How do you grip a protein surface where greasy side chains, charges and backbone polar groups lie side by side? The nonpolar parts gain from being covered, but any polar group covered along with them loses its water and needs a new partner. That is the problem posed by this site on a nucleotidyltransferase domain-containing protein from Cysteiniphilum.

Here is the target: MLLRDKDHKLLVVLANNTIKTPCEIWVYGSRVDGSAHEASDLDLVIRSHDLKPLHTSELQAFKEAIQISNIPILVQVLDWARIPKVFHENILKRYAILKPLS

And here is our starting binder, an antibody Fv: VH: QVQLQESGPGLVKPSQTLSLTCTVSAYSSETFETWNWIRQHPGKGLEWIGYISSYGYTKYNPSLKSRVTISRDTSKNQFSLKLSSVTAADTAVYYCARAVFSLIFDSWGQGTTLTVSS VL: DIQMTQSPSSLSASVGDRVTITCRASQNIALALAWYQQKPGKVPKPLIYSASNLQSGVPSRFSGSGSGTDFTLTISSLQPEDVATYFCHQHVFYTLTFGAGTKLELK

Structure prediction before any mutation:
Amino acid sequence: MLLRDKDHKLLVVLANNTIKTPCEIWVYGSRVDGSAHEASDLDLVIRSHDLKPLHTSELQAFKEAIQISNIPILVQVLDWARIPKVFHENILKRYAILKPLS
Amino acid sequence: QVQLQESGPGLVKPSQTLSLTCTVSAYSSETFETWNWIRQHPGKGLEWIGYISSYGYTKYNPSLKSRVTISRDTSKNQFSLKLSSVTAADTAVYYCARAVFSLIFDSWGQGTTLTVSS
Amino acid sequence: DIQMTQSPSSLSASVGDRVTITCRASQNIALALAWYQQKPGKVPKPLIYSASNLQSGVPSRFSGSGSGTDFTLTISSLQPEDVATYFCHQHVFYTLTFGAGTKLELK
């Protein structure tokens, strides 16, 4: 199992509690490309409903909520609107949906 | 290889609720699956209706959102579509489909024809 | 919602011809475009993802190109089994949308 069900559910709860802008969250990197192990980082990218940058306070609040949680792996969080276009192209090759738009 | 099969009525009267079920069989081991409903109107292209994820989260096409419910019964390896208040415009072939990565639909059911007629 | 406009709506070509089908998005979708093939009486299957990457098992005569709003599917040398309707599909915006399709027939 690439992500424990309870960690998945908790991540969605933490996102809903800290990010009020409607958004979708994608998983990319090793957990979707087949190279992950139990200790691998979880790579997340947040995509606001209009694909504009999130307020830095929302992004930081989500990162901090994850940090103080009991999720046992390192979770890296990026904002789609704040990363270079070449990074978009790489993510689009292979991603999964953590949280649909809501 | 995962296999999907739609089942439901072939004919529904206007204003009724369409109810379709997709039965999933064979190999299904991925964590990030989305279980999708897609329809194809006569002689036209494809319209995505919505999905339910492996974790029970749903996403719906906004044009249909007020009328759509997608649910999953994991004990039966099934997921279902309910579309309320149907009209003739809802006449189509309805497919269930799996996407695992990048929302690419890699497995499709055979499709089931729904006709909305008086 | 993002509208996907395919052209042409239909075309006829001979075996061996180079075939080009286009898809235009109403907004910039970067590389998030997939192509599907639907043979007569069959269900759709994916051919290309992320504008230019072939799905496993797809013949090398198929290729995709483009980014942003303008995308092209090319068949370098048409074969009889390529008779089908081809759909583009965007997967970067929240509502997944398809083009209306391009029906490809043999002369």

Residues are numbered sequentially along each chain, not by an antibody convention. The structures are all models, so every effect on binding that I describe is a prediction.

At the outset, heavy CDR3 lies along target residues 94 to 97, heavy CDR1 and CDR2 cover the target's N-terminal region and reach its C-terminal tail, and light CDR3 meets the stretch from target Arg47 to Leu51. This design is our first reference. Each variant is built on the reference and replaces it only by doing better.

We begin with heavy Tyr55Ser/Phe101Leu and light Ala32Ser, which underperforms the reference by a wide margin in silico. In the reference, heavy Tyr55 rests against target Asp5 and His8, heavy Phe101 against target Val32, Arg94 and Ala96, and light Ala32 against target Leu92. The variant has no reliable pose. Giving up two aromatic rings probably costs packing, though we cannot apportion the blame.

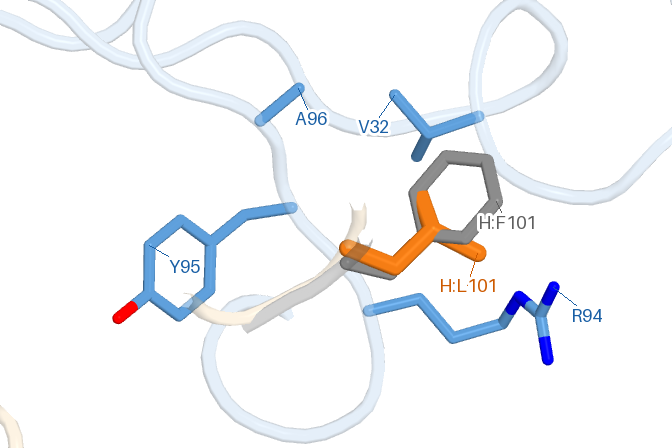
Heavy Phe101Leu beside target Val32, Arg94, Tyr95 and Ala96, with the old side chain gray, the new one orange and target residues blue. The close-ups each come from a single predicted structure, whose polar contacts are dashed; some don't hold up in repeat predictions, and the text doesn't count them.

Next, heavy Tyr55Asn/Ser102Phe with light Val92Gln underperforms badly in silico. Heavy Ser102 normally nestles against target Tyr95 and hydrogen bonds to its backbone, both main chain to main chain and through a further bond. Light Val92 uses its backbone to bond to target Arg47. No trustworthy pose emerges here. Phenylalanine may be too bulky for the serine's place, and asparagine cannot cover what the tyrosine ring did.

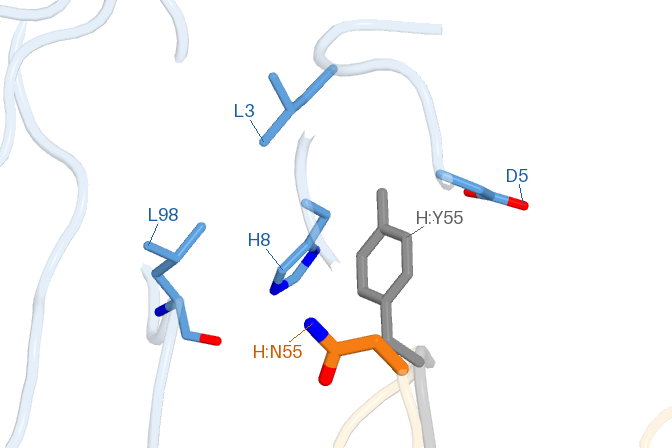
Heavy Tyr55Asn, laid onto the reference pose, near target Leu3, Asp5, His8 and Leu98.

Heavy Phe101Tyr/Ser102Pro also falls far short in silico, and the model cannot settle on a complex. Proline has neither a backbone NH nor a hydroxyl, and it restricts the loop, so it plausibly disrupts the pairing with target Tyr95. The tyrosine meanwhile brings a polar group toward target Val32 and Ala96.

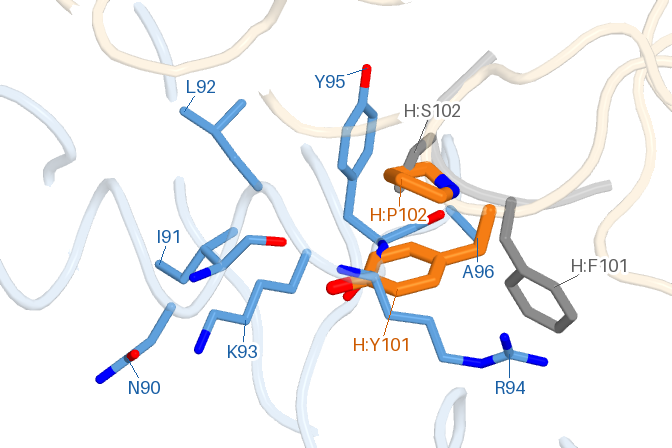
Heavy Phe101Tyr/Ser102Pro, laid onto the reference pose, along target Asn90 to Ala96.

With heavy Phe101Leu/Leu103Gly, we see severe underperformance in silico. Heavy Leu103 ordinarily leans on target Ile97, and glycine removes that side chain while making the loop more flexible. The placement becomes uncertain, perhaps because both hydrophobic neighbors of heavy Ser102 have shrunk.

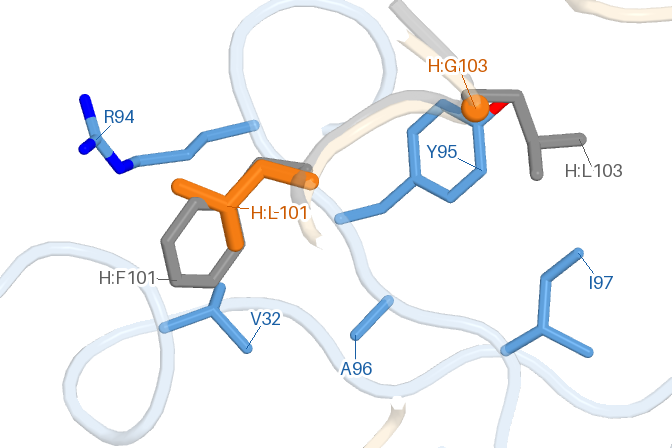
Heavy Phe101Leu/Leu103Gly with target Val32, Arg94, Tyr95, Ala96 and Ile97.

Now take heavy Thr31Val/Tyr51His/Ser102Thr, which heavily underperforms in silico. In the reference, heavy Thr31 grazes target Leu2 and Leu3, and heavy Tyr51 sits on target Pro100. These mutations look conservative, yet no dependable pose survives. Threonine keeps a hydroxyl at heavy 102, but its extra methyl may crowd the target backbone. The lost hydroxyl at heavy 31 or the smaller ring at heavy 51 could also matter.

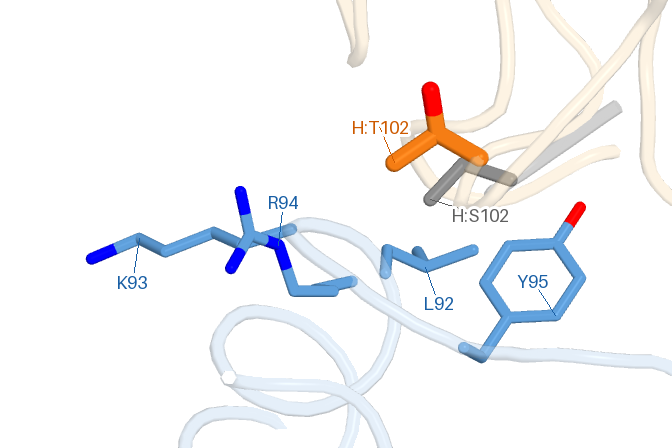
Heavy Ser102Thr beside target Leu92, Lys93, Arg94 and Tyr95.

Heavy Ser102Trp with light Phe93Tyr/Tyr94Asp trails far behind in silico. In the reference, light Phe93 touches target Leu51, while light Tyr94 spreads across target Glu24, Ser48, His49 and Leu101 and bonds to the backbone of Arg47 and Ser48. The variant cannot be placed with confidence. Aspartate would bring a negative charge near target Glu24, and tryptophan asks for much more room than serine.

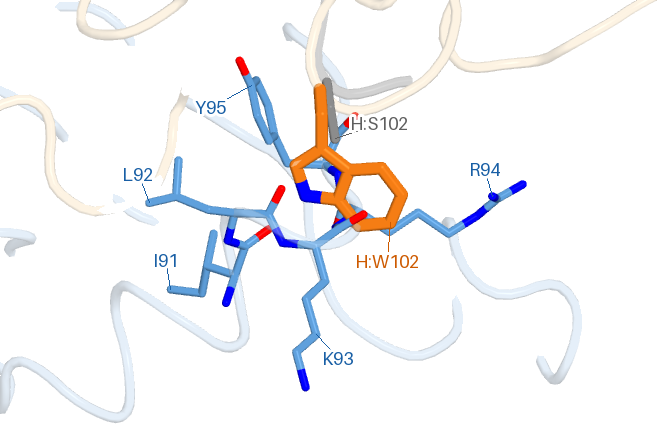
Heavy Ser102Trp, laid onto the reference pose, along target Ile91 to Tyr95.

For light Leu31Tyr/Ser50Lys, the result is drastic underperformance in silico. The original residues only skim the target, light Leu31 at Glu89 and light Ser50 at Leu92 and Lys93, so these contacts hardly explain why a credible pose disappears. Larger side chains may not fit, or the new lysine may repel target Lys93.

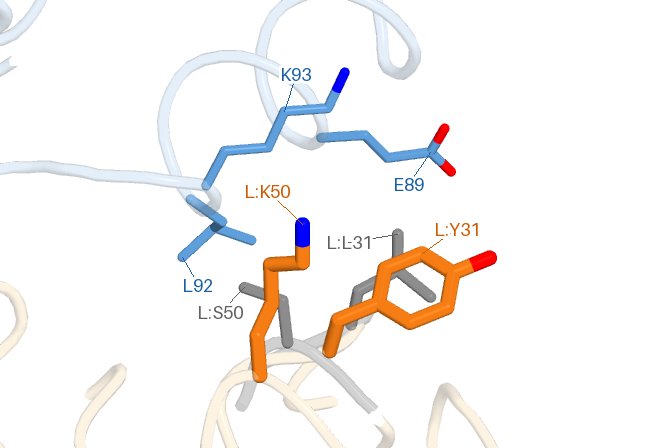
Light Ser50Lys/Leu31Tyr near target Glu89, Leu92 and Lys93.

Heavy Lys59Tyr with light Ala32Ile/Ala51Met outperforms the reference in silico. Heavy 59 gives up a salt bridge to target Glu24 and instead lays its ring against target Pro100 and Leu101. Light 32 loses its contact with target Leu92, light 51 has no persistent contact before or after, and light His91 now packs against target Tyr95. An exposed salt bridge often earns little in water, so covering the nonpolar tail may be a good trade, although no mutation is tested alone. All three go forward in the new reference.

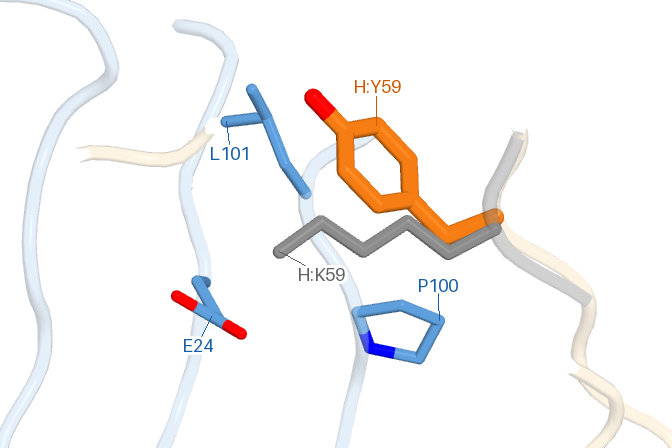
Heavy Lys59Tyr with target Glu24, Pro100 and Leu101.

Against that reference, heavy Gly56Asp with light His91Tyr/Tyr94Asn underperforms sharply in silico. Light His91 had a hydrogen bond to target Tyr95. The tyrosine replacing it bonds to target Glu24 instead, while packing on Tyr95 and Ile97. Light Asn94 only brushes target His49 and Leu101, abandoning the broad patch the ring covered. Heavy 56 makes no lasting contact in either form, so any effect there is presumably indirect.

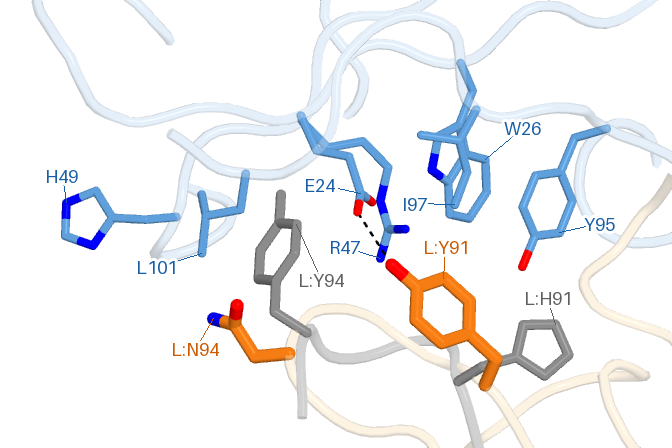
Light Tyr94Asn/His91Tyr among target Glu24, Trp26, Arg47, His49, Tyr95, Ile97 and Leu101.

Pairing heavy Leu103Gln with light His91Tyr gives a large underperformance in silico. The glutamine keeps contact with target Ile97 and adds packing and a hydrogen bond to target Tyr95. But light Tyr91 loses the histidine's bond and only skims target Leu92 and Tyr95. Apparently a new hydrogen bond does not guarantee a net gain.

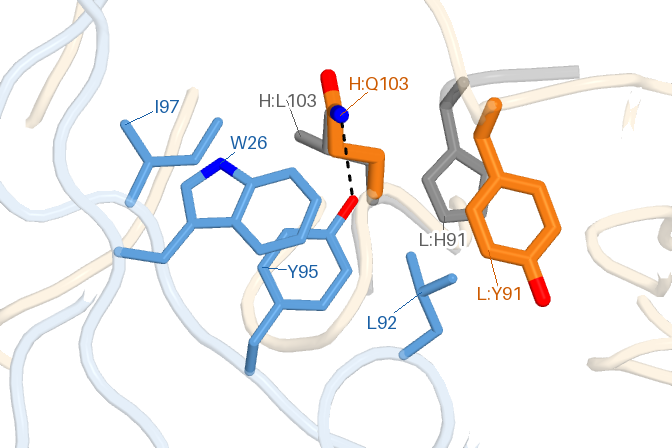
Heavy Leu103Gln and light His91Tyr near target Trp26, Leu92, Tyr95 and Ile97.

Heavy Thr31Tyr with light His91Tyr/Tyr94Asn lags far behind the reference in silico, with no convincing pose. Heavy Thr31 sits at the edge of target Met1, Leu2 and Leu3. Since the same light-chain pair could be posed alongside heavy Gly56Asp, I suspect a large ring fits poorly at heavy 31.

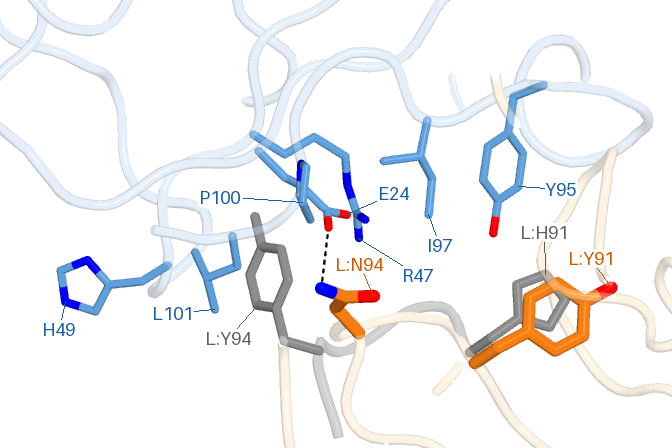
Light Tyr94Asn/His91Tyr with target Glu24, Arg47, His49, Tyr95, Ile97, Pro100 and Leu101.

What about heavy Tyr57Phe/Ser102Trp? It underperforms greatly in silico, and its position on the target is unresolved. Phenylalanine retains the ring that heavy Tyr57 sets against target Val12 and Pro100, which makes tryptophan the likelier culprit. Every replacement of heavy Ser102 so far has come with a lost pose, consistent with a tight fit against the target backbone.

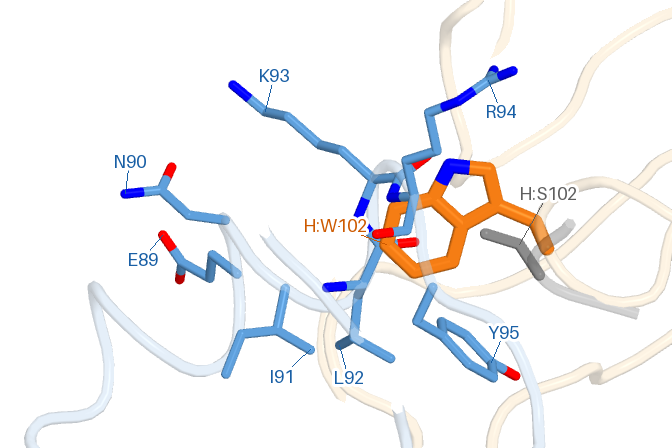
Heavy Ser102Trp, laid onto the reference pose, along target Glu89 to Tyr95.

Heavy Leu103Gln with light His91Tyr/Tyr94Asn plainly underperforms in silico. Heavy Gln103 again bonds to target Tyr95, light Tyr91 scarcely reaches that residue, and light Asn94 packs on target Glu24 and Leu101. Notice that the deficit is smaller than with heavy Leu103Gln and light His91Tyr alone. In this background, then, asparagine at light 94 seems to help despite covering less surface.

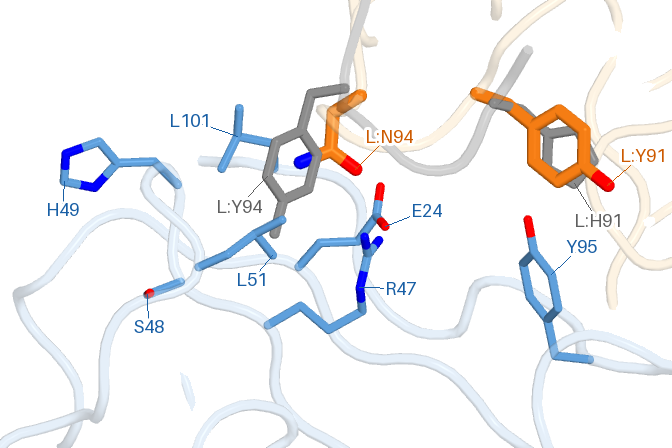
Light Tyr94Asn/His91Tyr near target Glu24, Arg47, Ser48, His49, Leu51, Tyr95 and Leu101.

With heavy Phe32Tyr/Tyr55Asp, the design underperforms steeply in silico and yields no reliable complex. Heavy Phe32 occupies a mostly nonpolar niche formed by target Leu3, His8, Val27, Val32 and Ala96, where a hydroxyl could be costly to bury. Heavy Tyr55 bonds to target Asp5 and lies against Asp5, His8 and Lys9. Aspartate there would remove the ring and set like charges together.

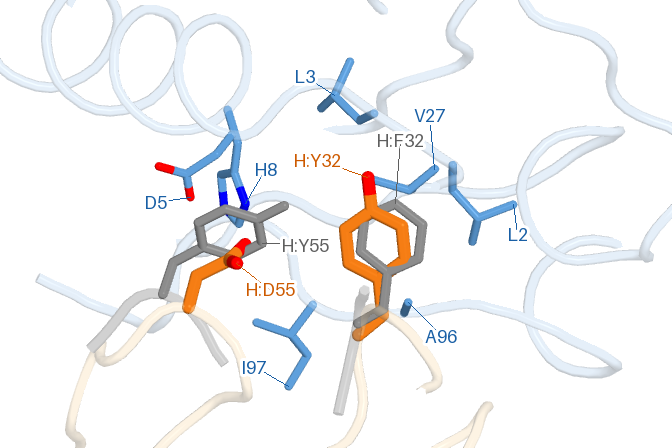
Heavy Phe32Tyr/Tyr55Asp among target Leu2, Leu3, Asp5, His8, Val27, Ala96 and Ile97.

Heavy Phe101Leu with light His91Tyr comes out far below the reference in silico. Leucine still reaches target Val32 and Arg94, as phenylalanine did, whereas light Tyr91 makes only glancing contact with target Arg47 and Tyr95. Every variant carrying light His91Tyr has underperformed, and wherever we can see its contacts, the bond from light 91 to target Tyr95 is gone. That implicates the mutation without isolating it.

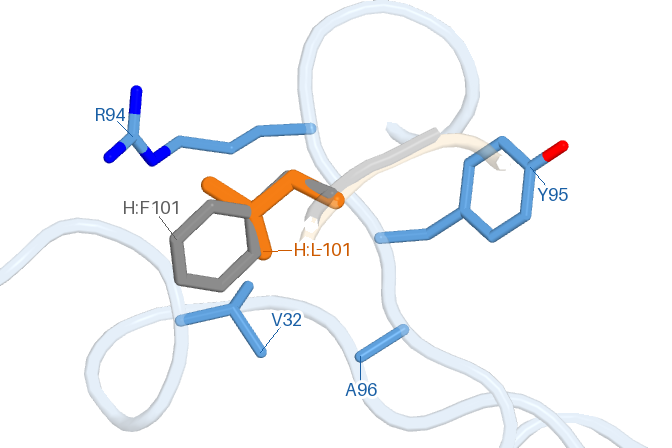
Heavy Phe101Leu beside target Val32, Arg94, Tyr95 and Ala96.

Light Val92His/Tyr94Asn outperforms the reference in silico. Light 92 loses its backbone bond to target Arg47 and now just brushes Arg47 and Leu51. Light Asn94 moves to target Pro100 and bonds to the backbone of Leu101. The patch vacated by the tyrosine is now covered by light Phe93, which spans target Glu24, Arg47, Ser48, His49, Leu51 and Leu101.

The rest of the interface adjusts too. Heavy Tyr55 gains a bond to target His8, and light Ile32 reaches target Trp26. Heavy Tyr59 exchanges target Leu101 for Ser102, while heavy Tyr51 and Tyr57 leave target Pro100. I read this as a repacking that favors the smaller, polar residue at light 94, here with light His91 intact. Both mutations join the reference.

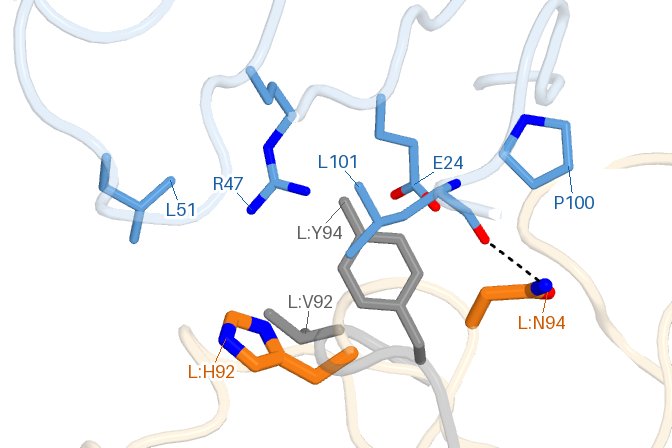
Light Tyr94Asn/Val92His, with the old binder laid onto the new pose, near target Glu24, Arg47, Leu51, Pro100 and Leu101.

From there, heavy Tyr55Phe with light Leu31Ile/Phe93Tyr underperforms by a long way in silico. Heavy Phe55 keeps its packing on target Asp5 and His8, but loses Lys9 and the bond to His8. Light Tyr93 retains only target Leu51 from the broad patch. Light Ile31 keeps target Leu92 and adds Glu89. Smaller gains elsewhere come with further losses, including the bond from light Tyr49 to the backbone of target Lys93. Removing one hydroxyl and adding another may both hurt.

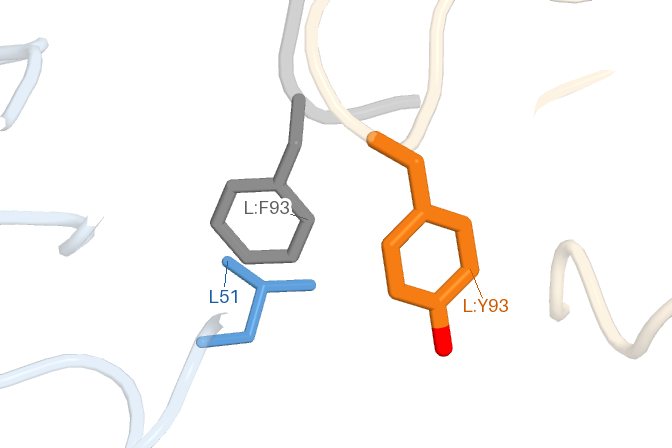
Light Phe93Tyr beside target Leu51, with the old binder laid onto the new pose.

The best design overall therefore carries heavy Lys59Tyr and light Ala32Ile/Ala51Met/Val92His/Tyr94Asn. It far outperforms the starting antibody in silico, with a confidently predicted interface.

Its sequence is: VH: QVQLQESGPGLVKPSQTLSLTCTVSAYSSETFETWNWIRQHPGKGLEWIGYISSYGYTYYNPSLKSRVTISRDTSKNQFSLKLSSVTAADTAVYYCARAVFSLIFDSWGQGTTLTVSS VL: DIQMTQSPSSLSASVGDRVTITCRASQNIALILAWYQQKPGKVPKPLIYSMSNLQSGVPSRFSGSGSGTDFTLTISSLQPEDVATYFCHQHHFNTLTFGAGTKLELK

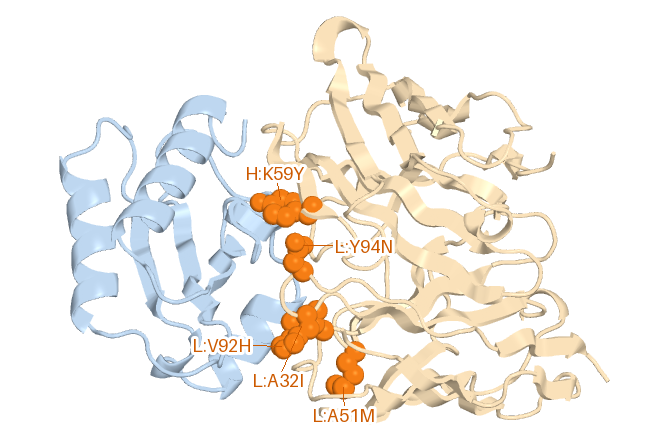
The final complex, with the target pale blue, the binder pale orange and side chains that differ from the start as orange spheres.

So what does this target want? Because the mutations came in groups, these preferences are inferences. At the center, the predictions favor a small serine at heavy 102, paired with the backbone of target Tyr95, and a histidine at light 91 bonding to that same residue. Hydrophobic side chains flank them: heavy Phe101 on target Val32 and Arg94, and heavy Leu103 on target Ile97.

Around that center, the models favor phenylalanine at heavy 32 for the niche by target Leu3 and Val27, and at light 93 for the patch around target Arg47 to Leu51. Tyrosine suits heavy 55, where it both packs and bonds to target His8, and heavy 59, against target Pro100. Compact polar residues meet the exposed backbone: heavy Thr31 at target Leu2 and Leu3, light Ser50 at target Leu92, and light Asn94 at target Leu101.

The predictions argue against bulk or proline at heavy 102, tyrosine at light 91, trimming the hydrophobic residues of heavy CDR3, and placing like charges together. They also caution against treating phenylalanine and tyrosine as interchangeable, since this surface appears to welcome a hydroxyl only where it has a partner to offer.